# Editing a nanobody against a PaaI family thioesterase

The site on this PaaI family thioesterase from Phyllobacteriaceae posed a mixed chemical problem. Nonpolar side chains lay beside charged residues and exposed backbone, so a binder had to cover a greasy surface without stranding the polar groups around it.

Target sequence: MSADQSRLDAMKTFLAEAFAPWVKALNIEPVDVSEAGAVFRIPAGDNLARTGGIVCGQALSAIADTVGVLTLIGINDDGRIMTTVDMTTHFMRPVSTGDIEATVTILSNGRRMATARIDIRQVGSPKVCAGATCAYAYMG

Starting nanobody (VHH): QVQLVESGGGLVQVGGSLRLSCVVSGSFFGYFDVGWYRQAPGKRREMVADISFDDITKYAGSVKGRFTISRDNAKKTSYLQMNNVKPEDTGVYYCRLKTNSGYWGQGTQVTVSS

Computed backbone of the complex, before any changes:
Amino acid sequence: MSADQSRLDAMKTFLAEAFAPWVKALNIEPVDVSEAGAVFRIPAGDNLARTGGIVCGQALSAIADTVGVLTLIGINDDGRIMTTVDMTTHFMRPVSTGDIEATVTILSNGRRMATARIDIRQVGSPKVCAGATCAYAYMG
Amino acid sequence: QVQLVESGGGLVQVGGSLRLSCVVSGSFFGYFDVGWYRQAPGKRREMVADISFDDITKYAGSVKGRFTISRDNAKKTSYLQMNNVKPEDTGVYYCRLKTNSGYWGQGTQVTVSS
């Protein structure tokens, strides 16, 4: 099994084993991963939408936080425990239900801290609809 | 793809000591609590000791003061130090990673002889 496939499998396992049912209901699918980041597909349905078929900000924030964690789970093979220190999310354009994509870019991944950027867009569109920056601390 | 492998079992004399190890595959061991359980012939599997992800320990009354559970997240390993063993400690010892589905190892036999 390739290193990238092994990382992808670890991300899928962690998603199944570590998160509460409501987080799993976001339907996040890991698609690709490397040391530089990861790509996720989210088939966002009505369960994530508010009036007008618009994915609510709470769901977008939860998606951003979750994919950031999953990316570092996939990349790190050293057993380090991380916790989210902060997250800033900007909602720039409405996100419609349907296939959306979250792209995680690892900005830094040091001994004590990591920083990631998350961009959310409609599949097939280059326009970023929501963005987040997340900082993580490693414990122990 | 999570696998747990127990080791360190064997024959030990009454009053002796034995150290069991449980090595866990995967990169997220430290996020979960670990439990050690045992099953004697003809009896139900019972909790022996637990250690939380943040090192809080609990013990069954029958082993308290004699057994010590620990973990090393860098090595993805939990240990069960068994001191002053008694005949009733005989059984198959299992570790469990307490994820949503829960993973078990295949077990390691401990036999206490007089």

Numbering ran sequentially along each chain, not by an antibody scheme. All structures were predicted, and each edit's effect was inferred from the computed interface rather than measured. Every trial edited the best binder so far, called the template.

## 1. N100V

Binder N100, in CDR3, hydrogen-bonded to the backbone of target A16, E17 and F19. Here N100V lowered predicted binding. Valine kept the main-chain bonds and packing with target E17 but lost the side-chain bonds, probably the cost of removing the amide. The template stood.

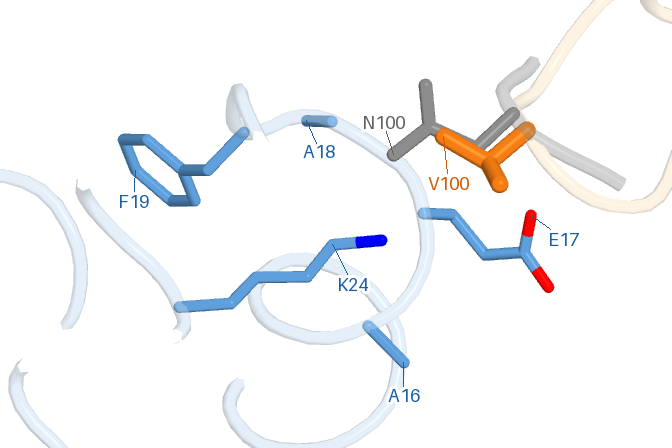
N100V, with the old side chain gray, the new one orange, and target A16, E17, A18, F19 and K24 blue. Dashes in these pictures mark polar contacts in a single prediction; the text counts only contacts that most of the models share.

## 2. V34A

Binder V34, in CDR1, had no consistent target contact. The binder bearing V34A was predicted to engage the target about as tightly as the template did. Alanine also stayed clear, suggesting little was at stake. The edit was not kept.

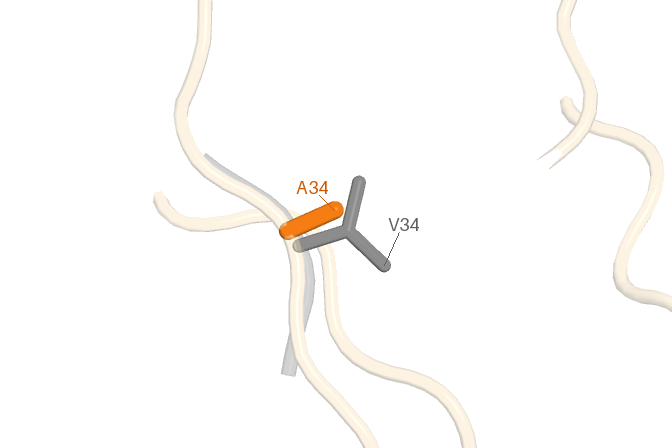
V34A, with no target residue near enough to draw.

## 3. Y31L

Binder Y31, in CDR1, lay against target F14, I73 and I81 and hydrogen-bonded to the M82 backbone. Given Y31L, the binder was expected to bind far worse. It could not be placed reliably and was dropped. Leucine presumably replaced neither the ring's packing nor the hydroxyl's bonding.

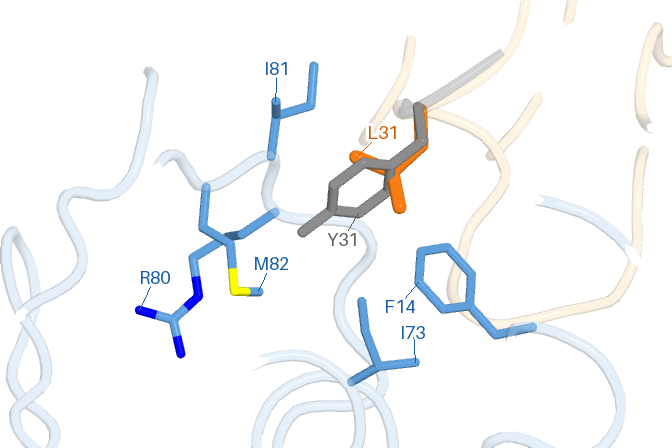
Y31L with target F14, I73, R80, I81 and M82.

## 4. G26F

Binder G26, in CDR1, lacked a stable partner on the target. The G26F variant was compared with the template, and its predicted binding was judged better. The ring settled on target T13, while binder F28 lost target T13 and binder F32 lost target F14. The added nonpolar cover on the helix apparently outweighed those losses. This variant became the template.

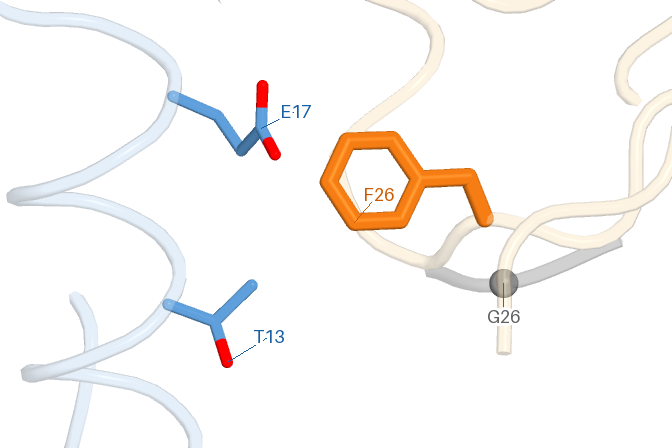
G26F with target T13 and E17, the old binder laid onto the new pose.

## 5. F53Q

Binder F53, in CDR2, made no lasting target contact. The entry for F53Q read: essentially no predicted change from the template. Glutamine found no partner either, which probably explained the tie. Phenylalanine stayed.

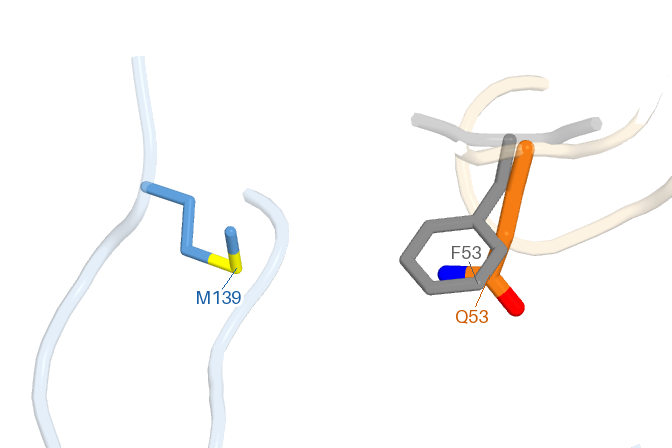
F53Q with target M139.

## 6. G30L

Binder G30, in CDR1, only grazed target I81. After G30L, the modelled binder held on about as tightly as the template did. Leucine did rest against I81, but this nonpolar contact brought no evident benefit, and the edit was left behind.

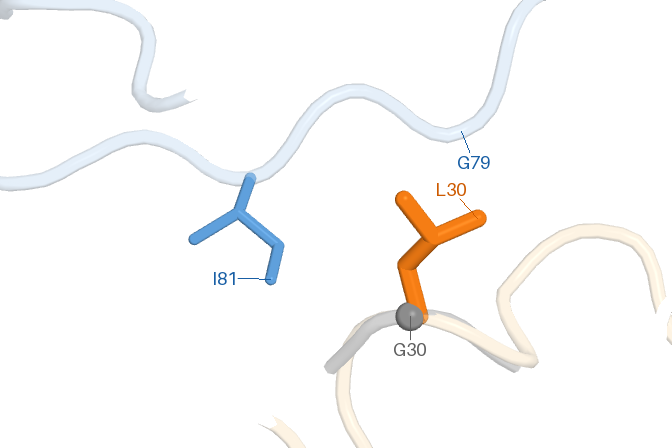
G30L with target G79 and I81.

## 7. N100K

Binder N100 still bonded to the backbone of target A16, E17 and F19. Here N100K weakened computed binding. Lysine preserved the main-chain bonds and packing at target E17 but none of the amide's bonds. Polarity alone seemed insufficient without asparagine's length and geometry. The template was unchanged.

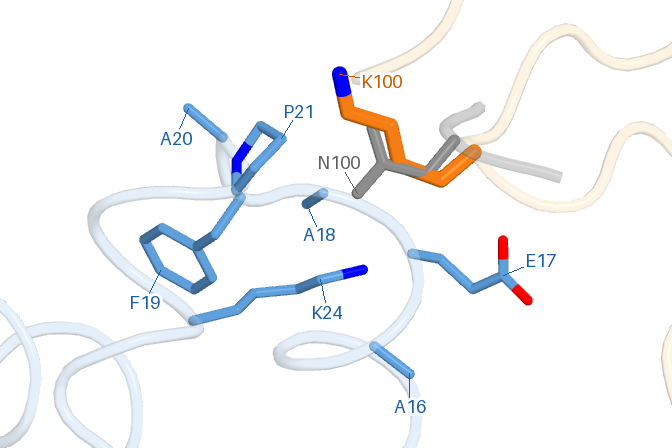
N100K with target A16 through P21 and K24.

## 8. S27I

Binder S27, in CDR1, brushed target G79. The binder bearing S27I was predicted to engage the target more tightly than the template did. Isoleucine leaned on target D77 and D78, and binder F28 gained packing against target G79. The larger, branched side chain probably fitted this loop more closely, despite the loop's acidity. S27I joined the template.

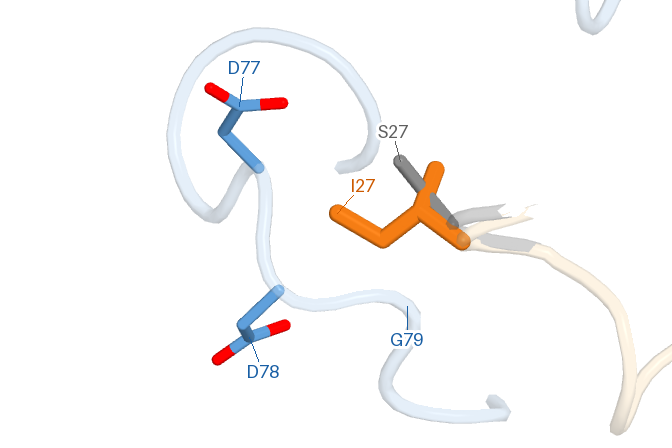
S27I with target D77, D78 and G79.

## 9. I27S and N100R

Binder I27 touched target D77 and D78, while binder N100 bonded to the backbone of target A16, E17 and F19. Given I27S and N100R, the binder was expected to bind far worse. Serine only skimmed target D77 through G79. Arginine's side chain kept the bond to target F19 but not those to A16 and E17. Both losses plausibly contributed, and neither edit was kept.

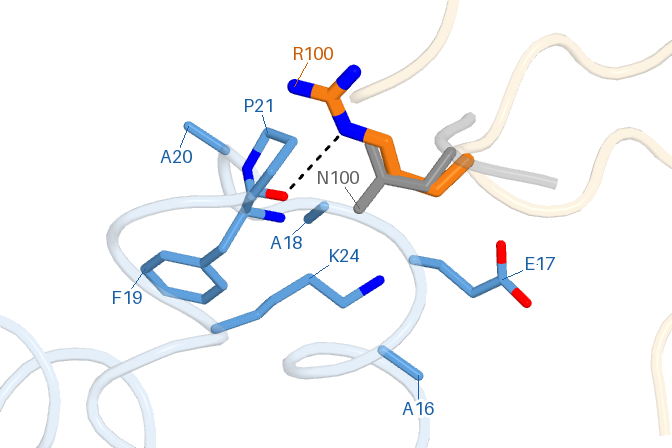
N100R with target A16 through P21 and K24.

## 10. F53Q

F53Q was repeated on the template carrying I27, where binder F53 still had no regular target contact. The variant's predicted binding was judged roughly equivalent. Glutamine again engaged nothing, suggesting a peripheral position, and was not adopted.

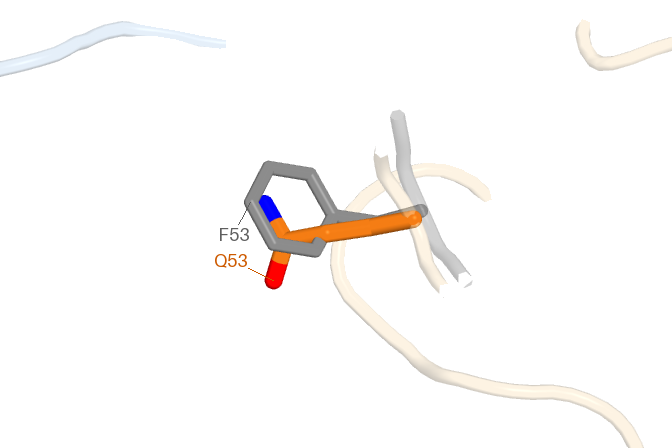
F53Q, with no target residue within drawing range.

## 11. F26G and V34A

In CDR1, binder F26 rested on target T13, and binder V34 had no steady partner. The entry for F26G with V34A read: a predicted regression from the template, which stood. Glycine merely grazed target A10 and T13, and alanine stayed clear.

Contacts rearranged nearby: binder I27 traded target D78 for T13 and E17, binder F28 traded target G79 for M11, and binder Y31 lost packing against target R80. Since V34A alone had been neutral and G26F favorable, the missing ring was the likelier cause.

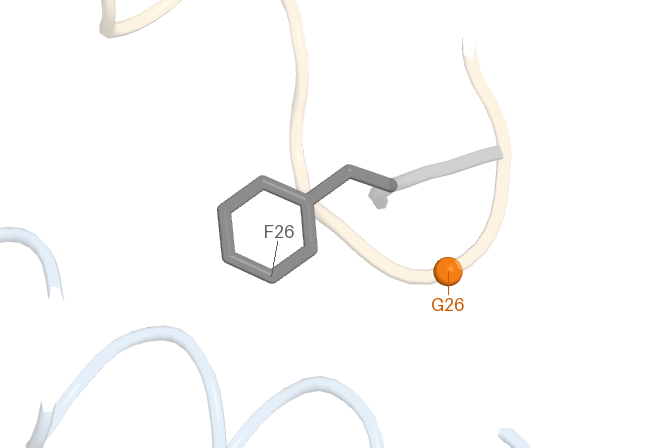
F26G, the old binder laid onto the new pose, with no target residue close enough to draw.

## 12. T99Y

Binder T99, in CDR3, touched and hydrogen-bonded to target E17. After T99Y, the binder was predicted to hold on far more loosely than the template did. No dependable pose emerged, and threonine stayed. Tyrosine also offered a hydroxyl, but on a ring probably too bulky for this spot.

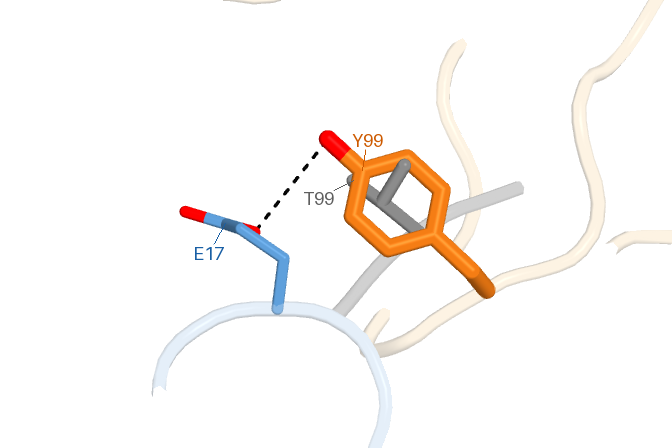
T99Y with target E17.

## 13. Y31D

Binder Y31 now lay against target F14, I73, R80 and I81 and bonded to the R80 and M82 backbone. Here Y31D sharply lowered predicted binding. The variant had no trustworthy placement and was discarded. A short, charged side chain was presumably ill suited to this largely nonpolar patch, even with an arginine nearby.

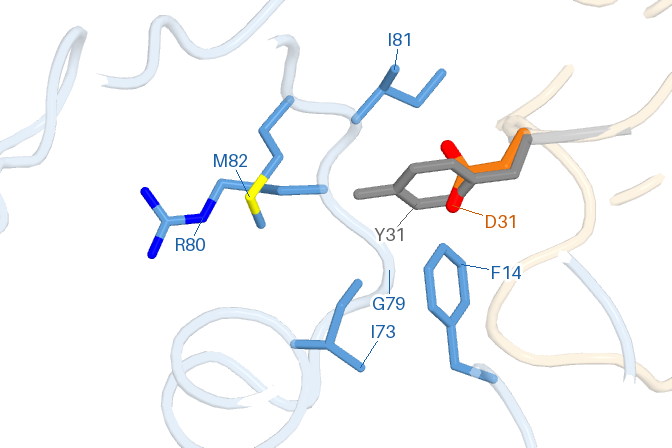
Y31D, laid onto the earlier design's pose, with target F14, I73 and G79 through M82.

## 14. F32L

Binder F32, in CDR1, covered target E17 and A18. The binder bearing F32L was modelled as engaging the target far less tightly than the template did. Leucine reached only A18. Target E17 also lost its backbone bond to binder N100's side chain and its packing with binder Y103, although binder I27 gained target G79. The ring may have helped seat CDR3 around the glutamate, and it was retained.

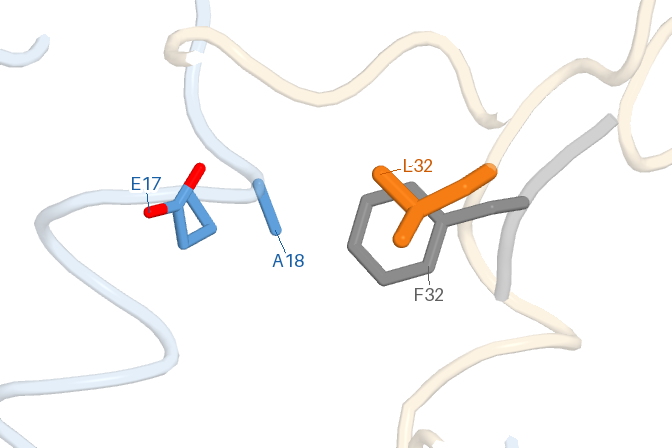
F32L with target E17 and A18.

## 15. F26Y and S101Y

Binder F26 sat on target T13, and binder S101, in CDR3, bonded to target E17 through both backbone and side chain. Given F26Y and S101Y, the binder was expected to bind worse. Binder Y26 kept its packing, whereas Y101 kept only the backbone bond. Losing serine's bond was a plausible cause, but neither edit was tested alone. Both were dropped.

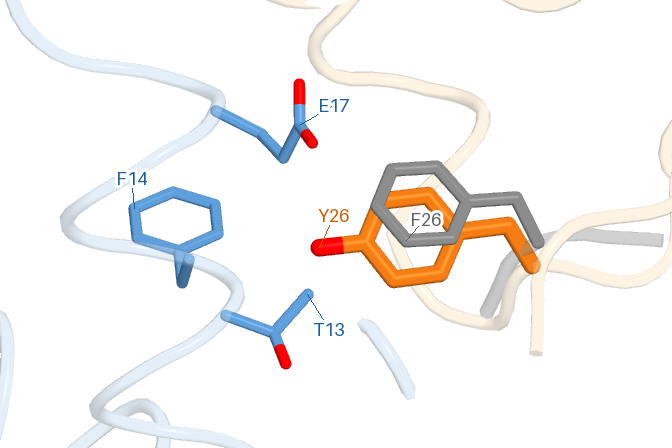
F26Y with target T13, F14 and E17.

## 16. Y31W and F32Y

Binder Y31 spanned target F14, I73 and R80 through M82, and binder F32 touched target E17 and A18. The variant with Y31W and F32Y was compared with the template, and its computed binding was judged far worse. Tryptophan added packing with target M82 and bonded to the backbone of G79 and R80 instead of R80 and M82. Binder Y32 kept phenylalanine's partners. These contacts did not explain so large a drop or single out either edit. The template stood.

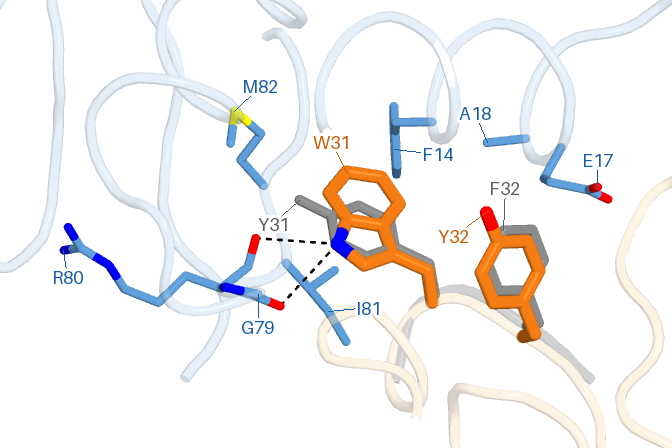
Y31W and F32Y with target F14, E17, A18 and G79 through M82.

## 17. D54Y

Binder D54, in CDR2, had no persistent target contact. The entry for D54Y read: no appreciable predicted change from the template. Tyrosine reached target M139, perhaps too peripheral a contact to matter, and was not carried forward.

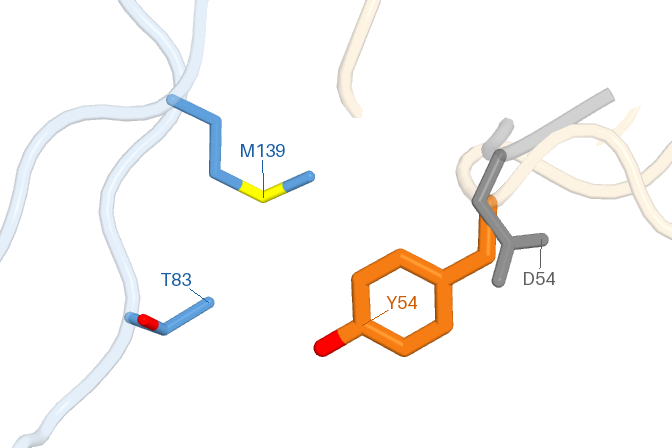
D54Y with target T83 and M139.

## 18. G30S and Y103W

Binder G30 lightly touched target I81, and binder Y103, in CDR3, lay against and hydrogen-bonded to target E17. After G30S and Y103W, the binder was predicted to hold on more tightly than the template did. Serine skimmed target D78 and G79, while tryptophan covered target T13 and E17 without the hydrogen bond.

The pose shifted. Binder F26 gained target A10 and F14, binder I27 traded target D78 for R7, binder F28 left target G79, and binder Y31 lost its bond to target R80. Broader packing along the helix may have explained the gain, though neither edit could be credited alone. Both were kept.

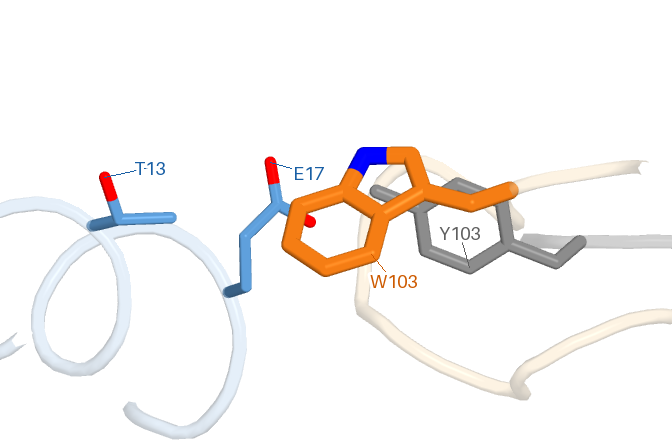
Y103W with target T13 and E17.

## The final design and what the predictions favored

The best design came from trial 18 and carried G26F, S27I, G30S and Y103W. Its interface was confidently modelled, and its predicted binding was far better than the starting nanobody's.

Final sequence: QVQLVESGGGLVQVGGSLRLSCVVSFIFFSYFDVGWYRQAPGKRREMVADISFDDITKYAGSVKGRFTISRDNAKKTSYLQMNNVKPEDTGVYYCRLKTNSGWWGQGTQVTVSS

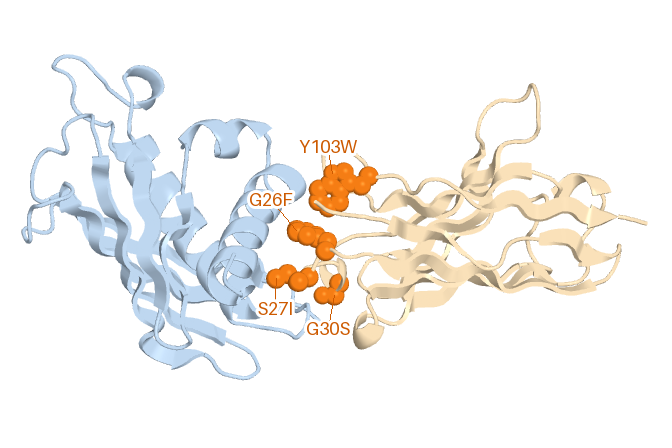
The final complex, with the target pale blue, the binder pale orange, and side chains that differ from the start as orange spheres.

The predictions favored large nonpolar side chains in CDR1. Binder F26, I27 and F28 together covered target R7, A10, M11, T13, F14, I73 and G74, although F28 itself was never edited. Tyrosine suited binder position 31, spanning target F14, I73 and G79 through I81, and phenylalanine suited position 32, over target F14, E17 and A18.

In CDR3, they favored small polar side chains around target E17. Binder T99 and S101 bonded to the glutamate, and binder N100 matched the neighboring backbone more fully than any replacement tried. Tryptophan fitted at 103, at least alongside G30S. Single edits at binder positions 30, 34, 53 and 54 made little predicted difference, though F53 ultimately touched target I81.

The changes to avoid, by these predictions, were shrinking binder positions 26 or 27, removing the ring at 31 or 32, enlarging both of those rings together, replacing N100, and putting a bulky ring at 99 or possibly 101.